The target is a DnaA N-terminal domain-containing protein from Gemmatimonadota.

Target sequence: MTMIPTRWRTLVHDQLESAQRRAQQAERHLADDDGGRALQEAYPAVVAGATIRVWIESPPWQHVMTPEAMHRRVQENLPSLFAALAGMDVQQVLTSPWRTTDARKYVVEARGFIDATAELTAPWLAQK

Starting binder, a nanobody numbered sequentially along its chain: QVQLQESGGGLVQAGGSLRLSCAASGTDVSINAMGWYRQAPGKQREWVAGIFTSGKKVYADFVKGRFTISRDNAKNTVFLQMNSLKPEDTAVYYCNRETVTEFLEELPWGKGTQVTVSS

In silico complex, binder last:
Amino acid sequence: MTMIPTRWRTLVHDQLESAQRRAQQAERHLADDDGGRALQEAYPAVVAGATIRVWIESPPWQHVMTPEAMHRRVQENLPSLFAALAGMDVQQVLTSPWRTTDARKYVVEARGFIDATAELTAPWLAQK
Amino acid sequence: QVQLQESGGGLVQAGGSLRLSCAASGTDVSINAMGWYRQAPGKQREWVAGIFTSGKKVYADFVKGRFTISRDNAKNTVFLQMNSLKPEDTAVYYCNRETVTEFLEELPWGKGTQVTVSS
């Protein structure tokens, strides 16, 4: 039986809800034919989801991790399309023009990733 | 470029009050979970309080109702109201985002603000 401190339970819940809202905003930007803004919402949402997955594997109240190790672990948890972006100059990529048709693949992957992360997180958050 | 500037510390007698401020630039306190931390000499930095994007507030157990975290989104500023101060609250106080890396980078720490509580 693992007790999750209130701080971390609240932070995970807050960040998951924020990621879900960002995914919804990304979908709205696609509907408005703004692929660039859609990507700008989707990327931080996916990073938050990947971060939560690392925390489930190595709970932060039990494990001290260097920023470098944390960065590596988060990148290992990114979904395929976003992992490929992480090997590039991310700020330059996110601020470049994006066609809606190209951006849609990323937004679809982001939504699926965040939904799957929510499913993984639910039993973890339910622990008492 | 993110900068965090803490202020409002000082010397106060036990039982007294102080209000700390954290002015942020380059990051938006309304869309990030924000927290206060403290570090006493010879000790590790420890979490004190957090305010989350929902507006929910959470406190470390040692606070026991004495401190209140808040924020002013228009001023991009986070506050910590500290009442009923005790000598063991003596520390340098810092603000930062809660430990989630939005872009795989942790925000740099500010200089902090010294709180000294005399008995």

All structures and binding changes described here are computed predictions, not experimental observations.

## Step 1: Position 52

Problem: Is the binder's F52->L variant predicted to bind less or more avidly than the parent sequence, meaning the best design so far?

Solution: Far less avidly. In CDR2, F52 rests against the target's T10, L11 and D14, whereas the variant finds no reliable binding position. Leucine is also hydrophobic, so the flat aromatic ring may be what suits this stretch of helix.

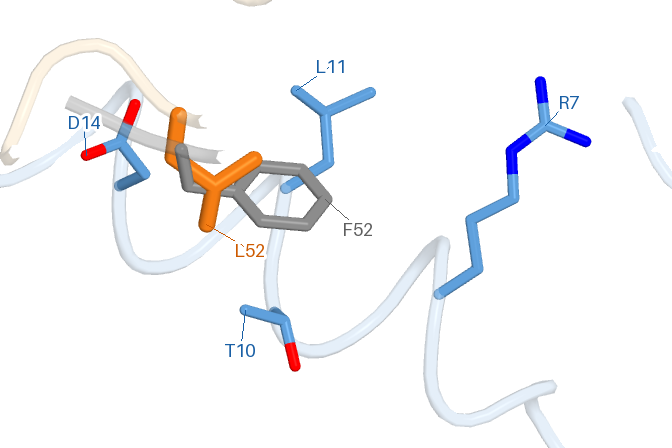
F52->L beside target R7, T10, L11 and D14, with the old side chain gray, the new one orange and target residues blue. Throughout, dashed lines are the polar contacts of just the one model drawn; the text goes by what most predictions agree on, which may be fewer bonds.

## Step 2: Position 58

Problem: If V58->F goes into the binder, is the modelled complex more or less stable?

Solution: Much less stable. V58, in CDR2, fits against target T6 and T10. With phenylalanine there, the binder's placement becomes uncertain, perhaps because the ring needs more room than this spot offers.

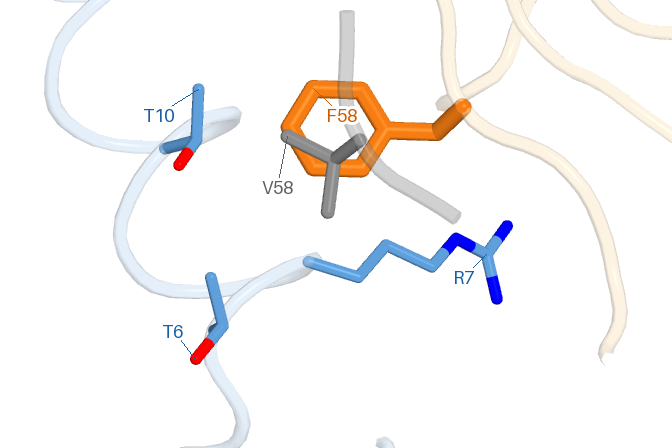
V58->F beside target T6, R7 and T10.

## Step 3: Position 102

Problem: Does E102->D leave predicted binding unchanged?

Solution: No, binding goes up, and this variant becomes the parent sequence. Neither acid at this CDR3 position touches the target consistently. Nearby, binder V100 gains a backbone hydrogen bond to target Q15 and a contact with I52, while binder L104 loses target V74. The shorter side chain may act indirectly, by changing how the loop settles.

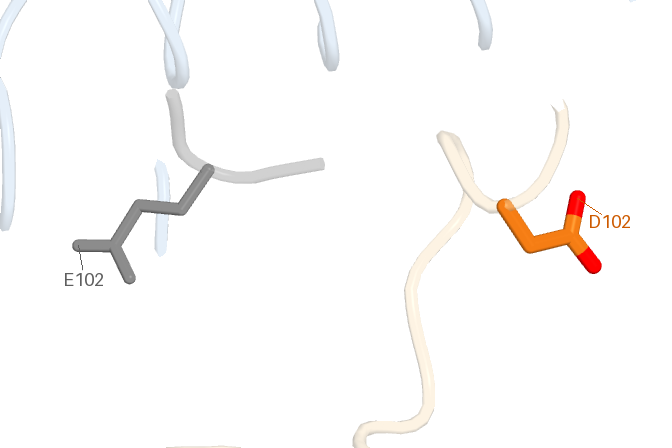
E102->D with the old binder overlaid on the new pose, and no target residue near enough to draw.

## Step 4: Position 98

Problem: Is predicted binding gained or reduced with E98->I?

Solution: Greatly reduced. E98, in CDR3, forms a salt bridge with target R7 and a backbone hydrogen bond to target Q15. The variant has no dependable docking position. Isoleucine cannot pair with arginine's positive charge, which is a likely cause.

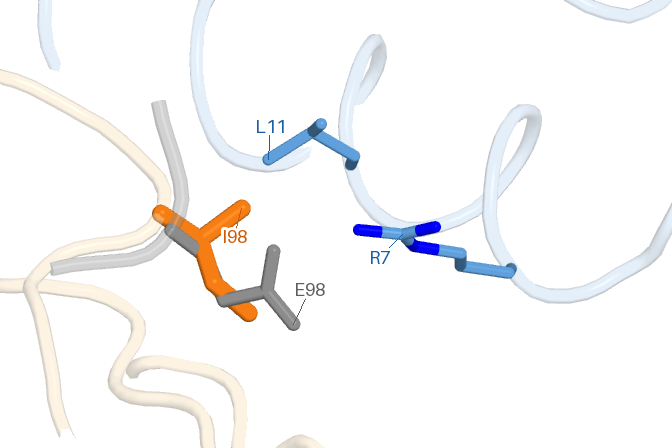
E98->I overlaid on the earlier pose, beside target R7 and L11.

## Step 5: Position 103

Problem: Does the F103->Y variant hold on to the target more tightly in the prediction?

Solution: Seemingly yes, and it becomes the parent sequence. F103, in CDR3, lies against target T51, M70, H71 and V74. Tyrosine gives up H71 but keeps the others and adds a hydrogen bond to T51. Its hydroxyl probably satisfies a polar group at the edge of a largely hydrophobic patch.

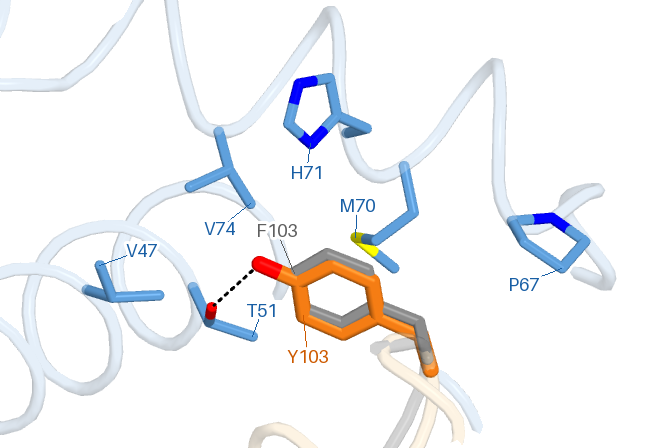
F103->Y among target V47, T51, P67, M70, H71 and V74.

## Step 6: Position 103

Problem: Can you tell whether the Y103->L variant is expected to bind less or more avidly than the parent sequence?

Solution: Far less avidly. Leucine touches only target H71, losing tyrosine's hydrogen bond to T51 and its packing against T51, M70 and V74. Binder V100 and T101 also shed contacts. A large ring here appears to help seat the surrounding loop.

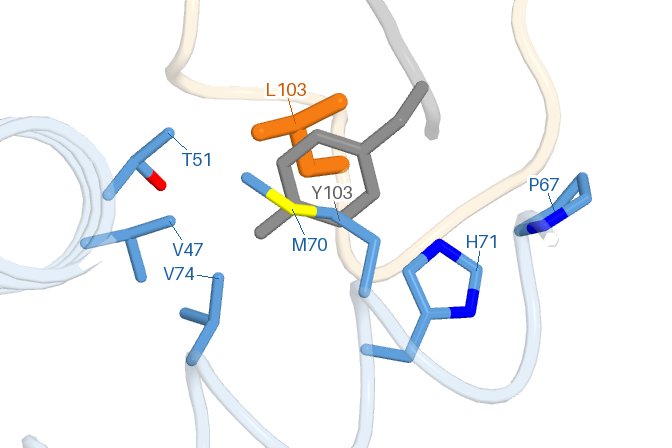
Y103->L among target V47, T51, P67, M70, H71 and V74.

## Step 7: Position 100

Problem: With V100->L in the binder, is the computed complex more or less stable?

Solution: Less stable. V100, in CDR3, nestles among target L11, Q15, A48, T51, I52 and W55. Leucine reaches the same residues, but the backbone hydrogen bond to Q15 disappears, as does the contact between binder T101 and target A48. The longer side chain may push the loop outward.

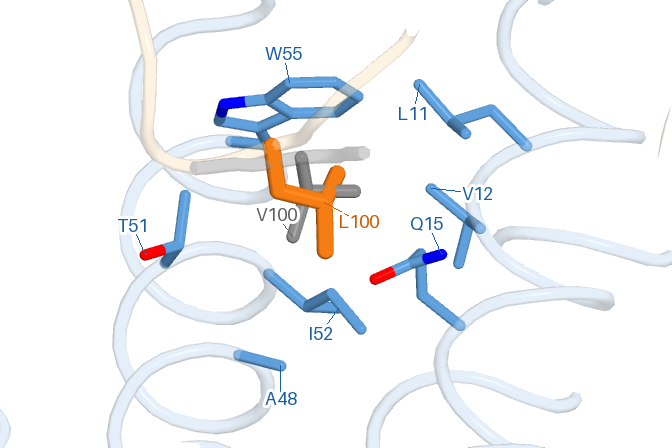
V100->L among target L11, V12, Q15, A48, T51, I52 and W55.

## Step 8: Position 99

Problem: Does T99->I leave modelled binding unchanged?

Solution: No, binding drops sharply. T99, in CDR3, only grazes target L11 and Q15. Isoleucine presses against Q15 and W55, and the binder shifts. Binder Y103 now reaches target Y43 and Q91, but V100 loses target L11 and Q15, including its backbone hydrogen bond. The new contacts seem a poor trade for disturbing V100.

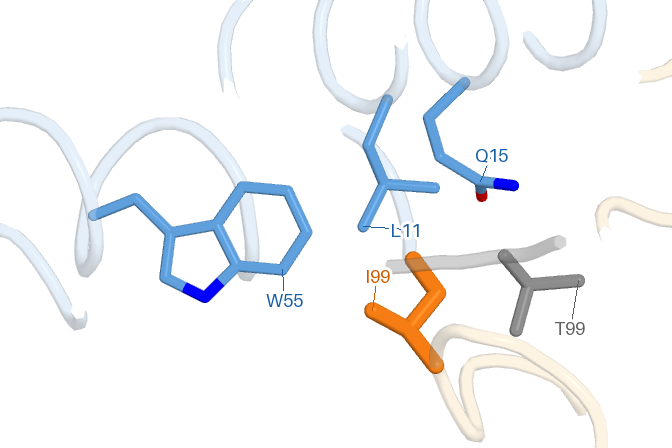
T99->I beside target L11, Q15 and W55.

## Step 9: Position 53

Problem: Is computed binding gained or reduced with T53->R?

Solution: Neither; it is about the same, and the parent sequence stays. T53, in CDR2, hydrogen-bonds to target D14 through both backbone and side chain. Arginine keeps only the backbone bond and lies against target R21, bringing two positive charges together. The added packing may offset that repulsion and the lost bond.

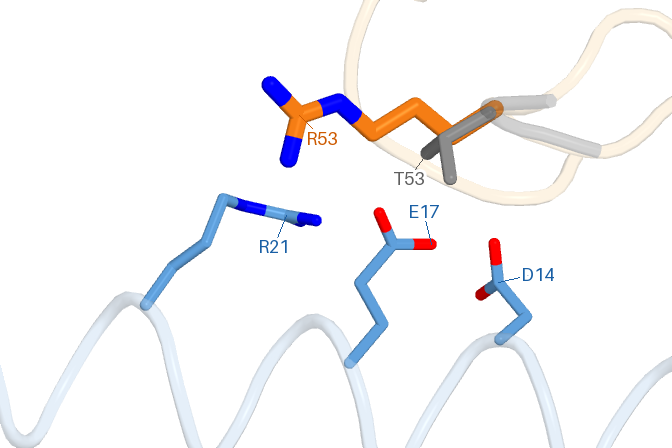
T53->R beside target D14, E17 and R21.

## Step 10: Position 101

Problem: Is the T101->L variant predicted to hold the target more tightly?

Solution: Seemingly not; its grip loosens. Both side chains at this CDR3 position touch target V47 and A48. With leucine, however, binder V100 loses target I52, and binder Y103 no longer packs against target T51. Leucine's branched tip may nudge these neighbours out of place.

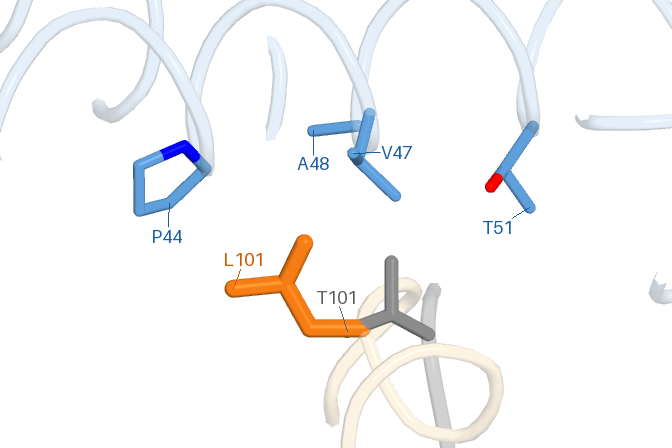
T101->L beside target P44, V47, A48 and T51.

## Step 11: Positions 99, 100 and 105

Problem: With T99->I, V100->L and E105->L together, is the binder expected to bind less or more avidly than the parent sequence?

Solution: Far less avidly. In the parent sequence, T99 brushes the target, V100 is closely surrounded by it, and E105, also in CDR3, makes no lasting contact. The variant cannot be placed with confidence. The first two substitutions each hurt alone, so the part played by E105->L is unknown.

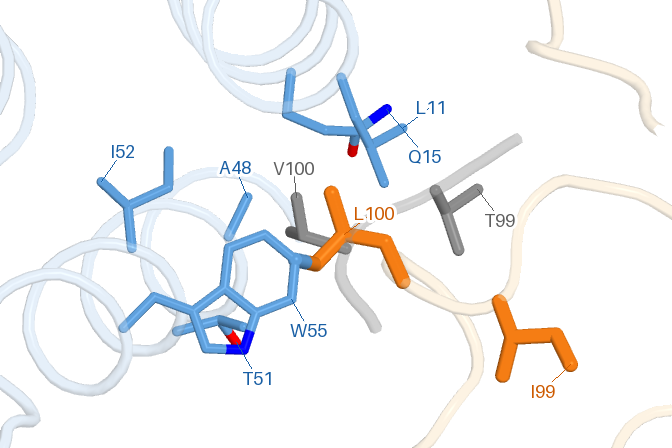
V100->L and T99->I among target L11, Q15, A48, T51, I52 and W55.

## Step 12: Positions 52, 101 and 103

Problem: If F52->Y, T101->M and Y103->W all go into the binder, is the modelled complex more or less stable?

Solution: More stable, and all three enter the parent sequence. Y52 keeps target T10, L11 and D14, and M101 keeps target V47 and A48. W103 retains the hydrogen bond to target T51 and contacts with M70 and V74, while trading packing on T51 for V47 and H71. Elsewhere, binder E98 gains target L11, and binder T53 loses its packing against target D14. This step alone cannot apportion the credit.

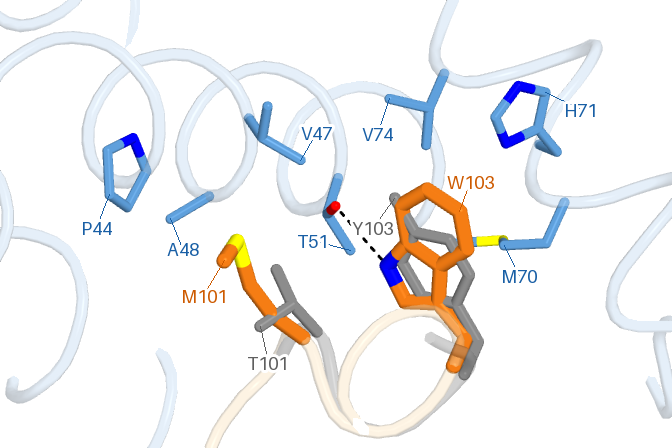
Y103->W and T101->M among target P44, V47, A48, T51, M70, H71 and V74.

## Step 13: Position 98

Problem: Does E98->F leave predicted binding unchanged?

Solution: No, binding falls steeply. E98 pairs with target R7 and leans on L11, whereas the variant has no well-defined placement. Phenylalanine could in principle pack against leucine, but that apparently cannot replace the salt bridge.

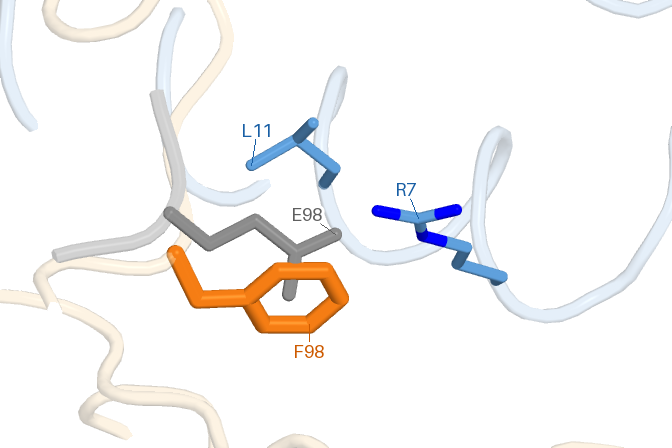
E98->F overlaid on the earlier pose, beside target R7 and L11.

## Step 14: Position 98

Problem: Is modelled binding gained or reduced with E98->R?

Solution: Greatly reduced, again without a reliable bound arrangement. Arginine puts a positive charge where glutamate paired with target R7, presumably turning attraction into repulsion. All three replacements remove the negative charge, which points to it as the feature that matters.

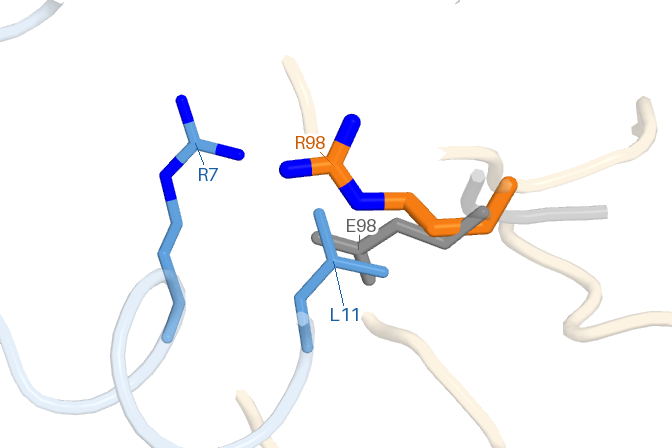
E98->R beside target R7 and L11.

## Step 15: Position 103

Problem: Does the W103->Y variant hold on more tightly in the prediction?

Solution: Seemingly not; its grip loosens greatly. Tyrosine keeps only target M70, losing V47, H71, V74 and the hydrogen bond to T51. Binder L104 picks up target V47, but binder K56 and E98 each lose a contact. This reversal isolates tryptophan's value alongside Y52 and M101, where its broader ring probably spans the patch better.

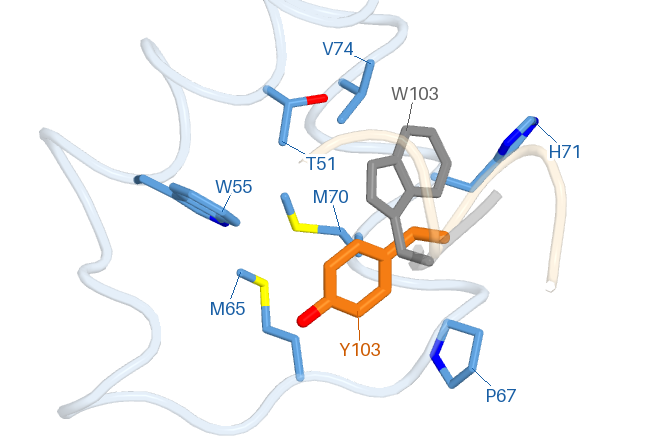
W103->Y among target T51, W55, M65, P67, M70, H71 and V74.

## Step 16: Position 52

Problem: Would you expect the Y52->L variant to bind less or more avidly than the parent sequence?

Solution: Far less avidly, by prediction. Y52 covers target T10, L11 and D14, and leucine again leaves the binder's position unresolved. The substitutions adopted since step 1 do not appear to compensate for losing the ring.

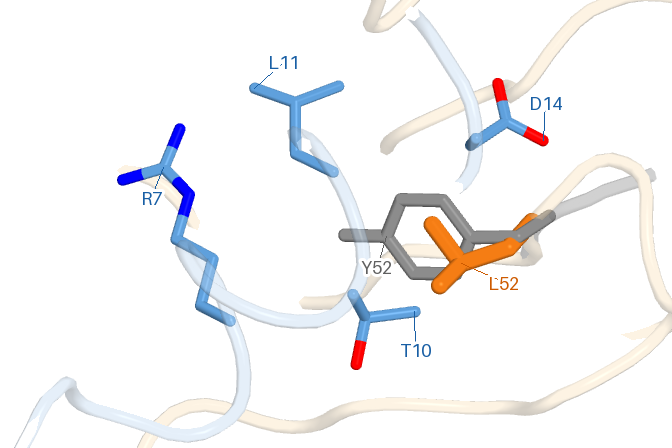
Y52->L overlaid on the earlier pose, beside target R7, T10, L11 and D14.

## Step 17: Position 52

Problem: If Y52->S goes into the binder, is the computed complex more or less stable?

Solution: Less stable. Serine touches target D14 but misses T10 and L11. Binder V58 also loses target R7, and binder E98 loses target L11. Yet tiny serine costs less than leucine, so size alone is not the explanation, and the contacts do not settle the difference.

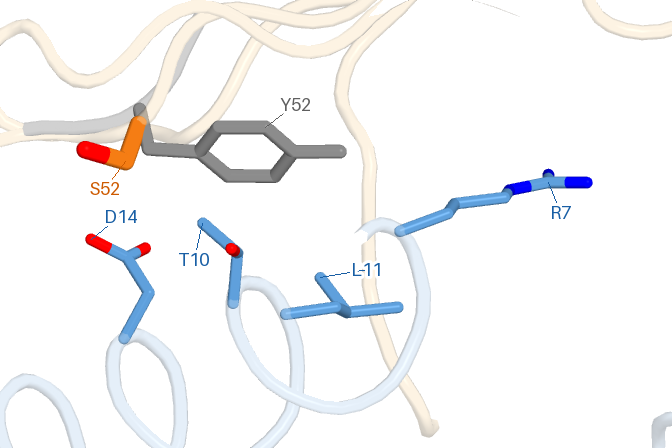
Y52->S beside target R7, T10, L11 and D14.

## Step 18: Position 100

Problem: Does V100->Q leave predicted binding unchanged?

Solution: No, binding goes far down. Glutamine keeps none of valine's contacts consistently, and the binder moves. Binder T99 now meets target Q15 and W55, M101 swaps target V47 and A48 for H71, and W103 loses target V47. A longer, polar side chain probably fits this mostly hydrophobic pocket poorly.

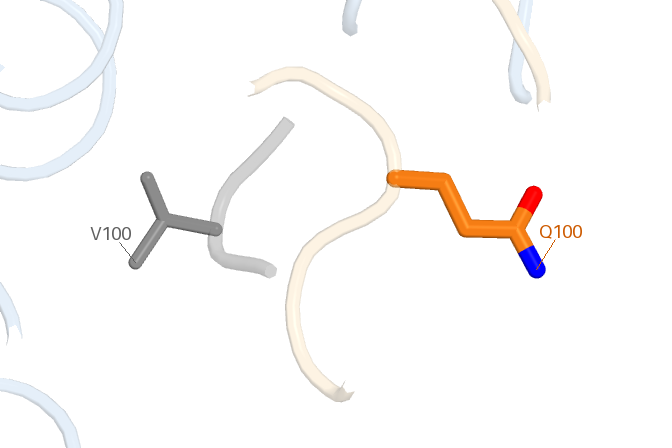
V100->Q with the old binder overlaid on the new pose, and no target residue near enough to draw.

## What the target wants

The best design comes from step 12 and differs from the start by F52->Y, T101->M, E102->D and F103->W. It is predicted to bind far better than the starting nanobody, with a confidently modelled interface.

Final sequence: QVQLQESGGGLVQAGGSLRLSCAASGTDVSINAMGWYRQAPGKQREWVAGIYTSGKKVYADFVKGRFTISRDNAKNTVFLQMNSLKPEDTAVYYCNRETVMDWLEELPWGKGTQVTVSS

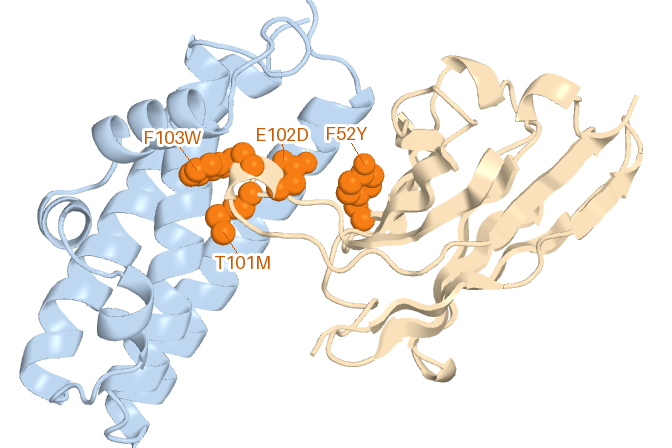
The final complex, with the target pale blue, the binder pale orange and side chains that differ from the start as orange spheres.

In CDR3, the predictions favor glutamate at binder position 98 to pair with target R7, and compact, hydrophobic valine at 100 for the pocket around target L11, A48, I52 and W55. Position 103 does best with tryptophan, which covers target V47, M70, H71 and V74 and hydrogen-bonds to T51. Between these anchors, they favor small, polar threonine at 99, which hydrogen-bonds to target Q15 in the final design, and aspartate at 102. Methionine fits at 101, though its separate contribution is untested.

In CDR2, they favor an aromatic ring at 52 over target T10, L11 and D14, and valine over phenylalanine at 58. Position 53 tolerates threonine or arginine, both keeping a backbone hydrogen bond to target D14.

The predictions argue against removing the negative charge at 98, giving up the rings at 52 and 103, or lengthening the side chain at 100. Isoleucine at 99 and leucine at 101 are also disfavored: extra hydrophobic bulk seems to help only where it leaves the neighbouring anchors in place.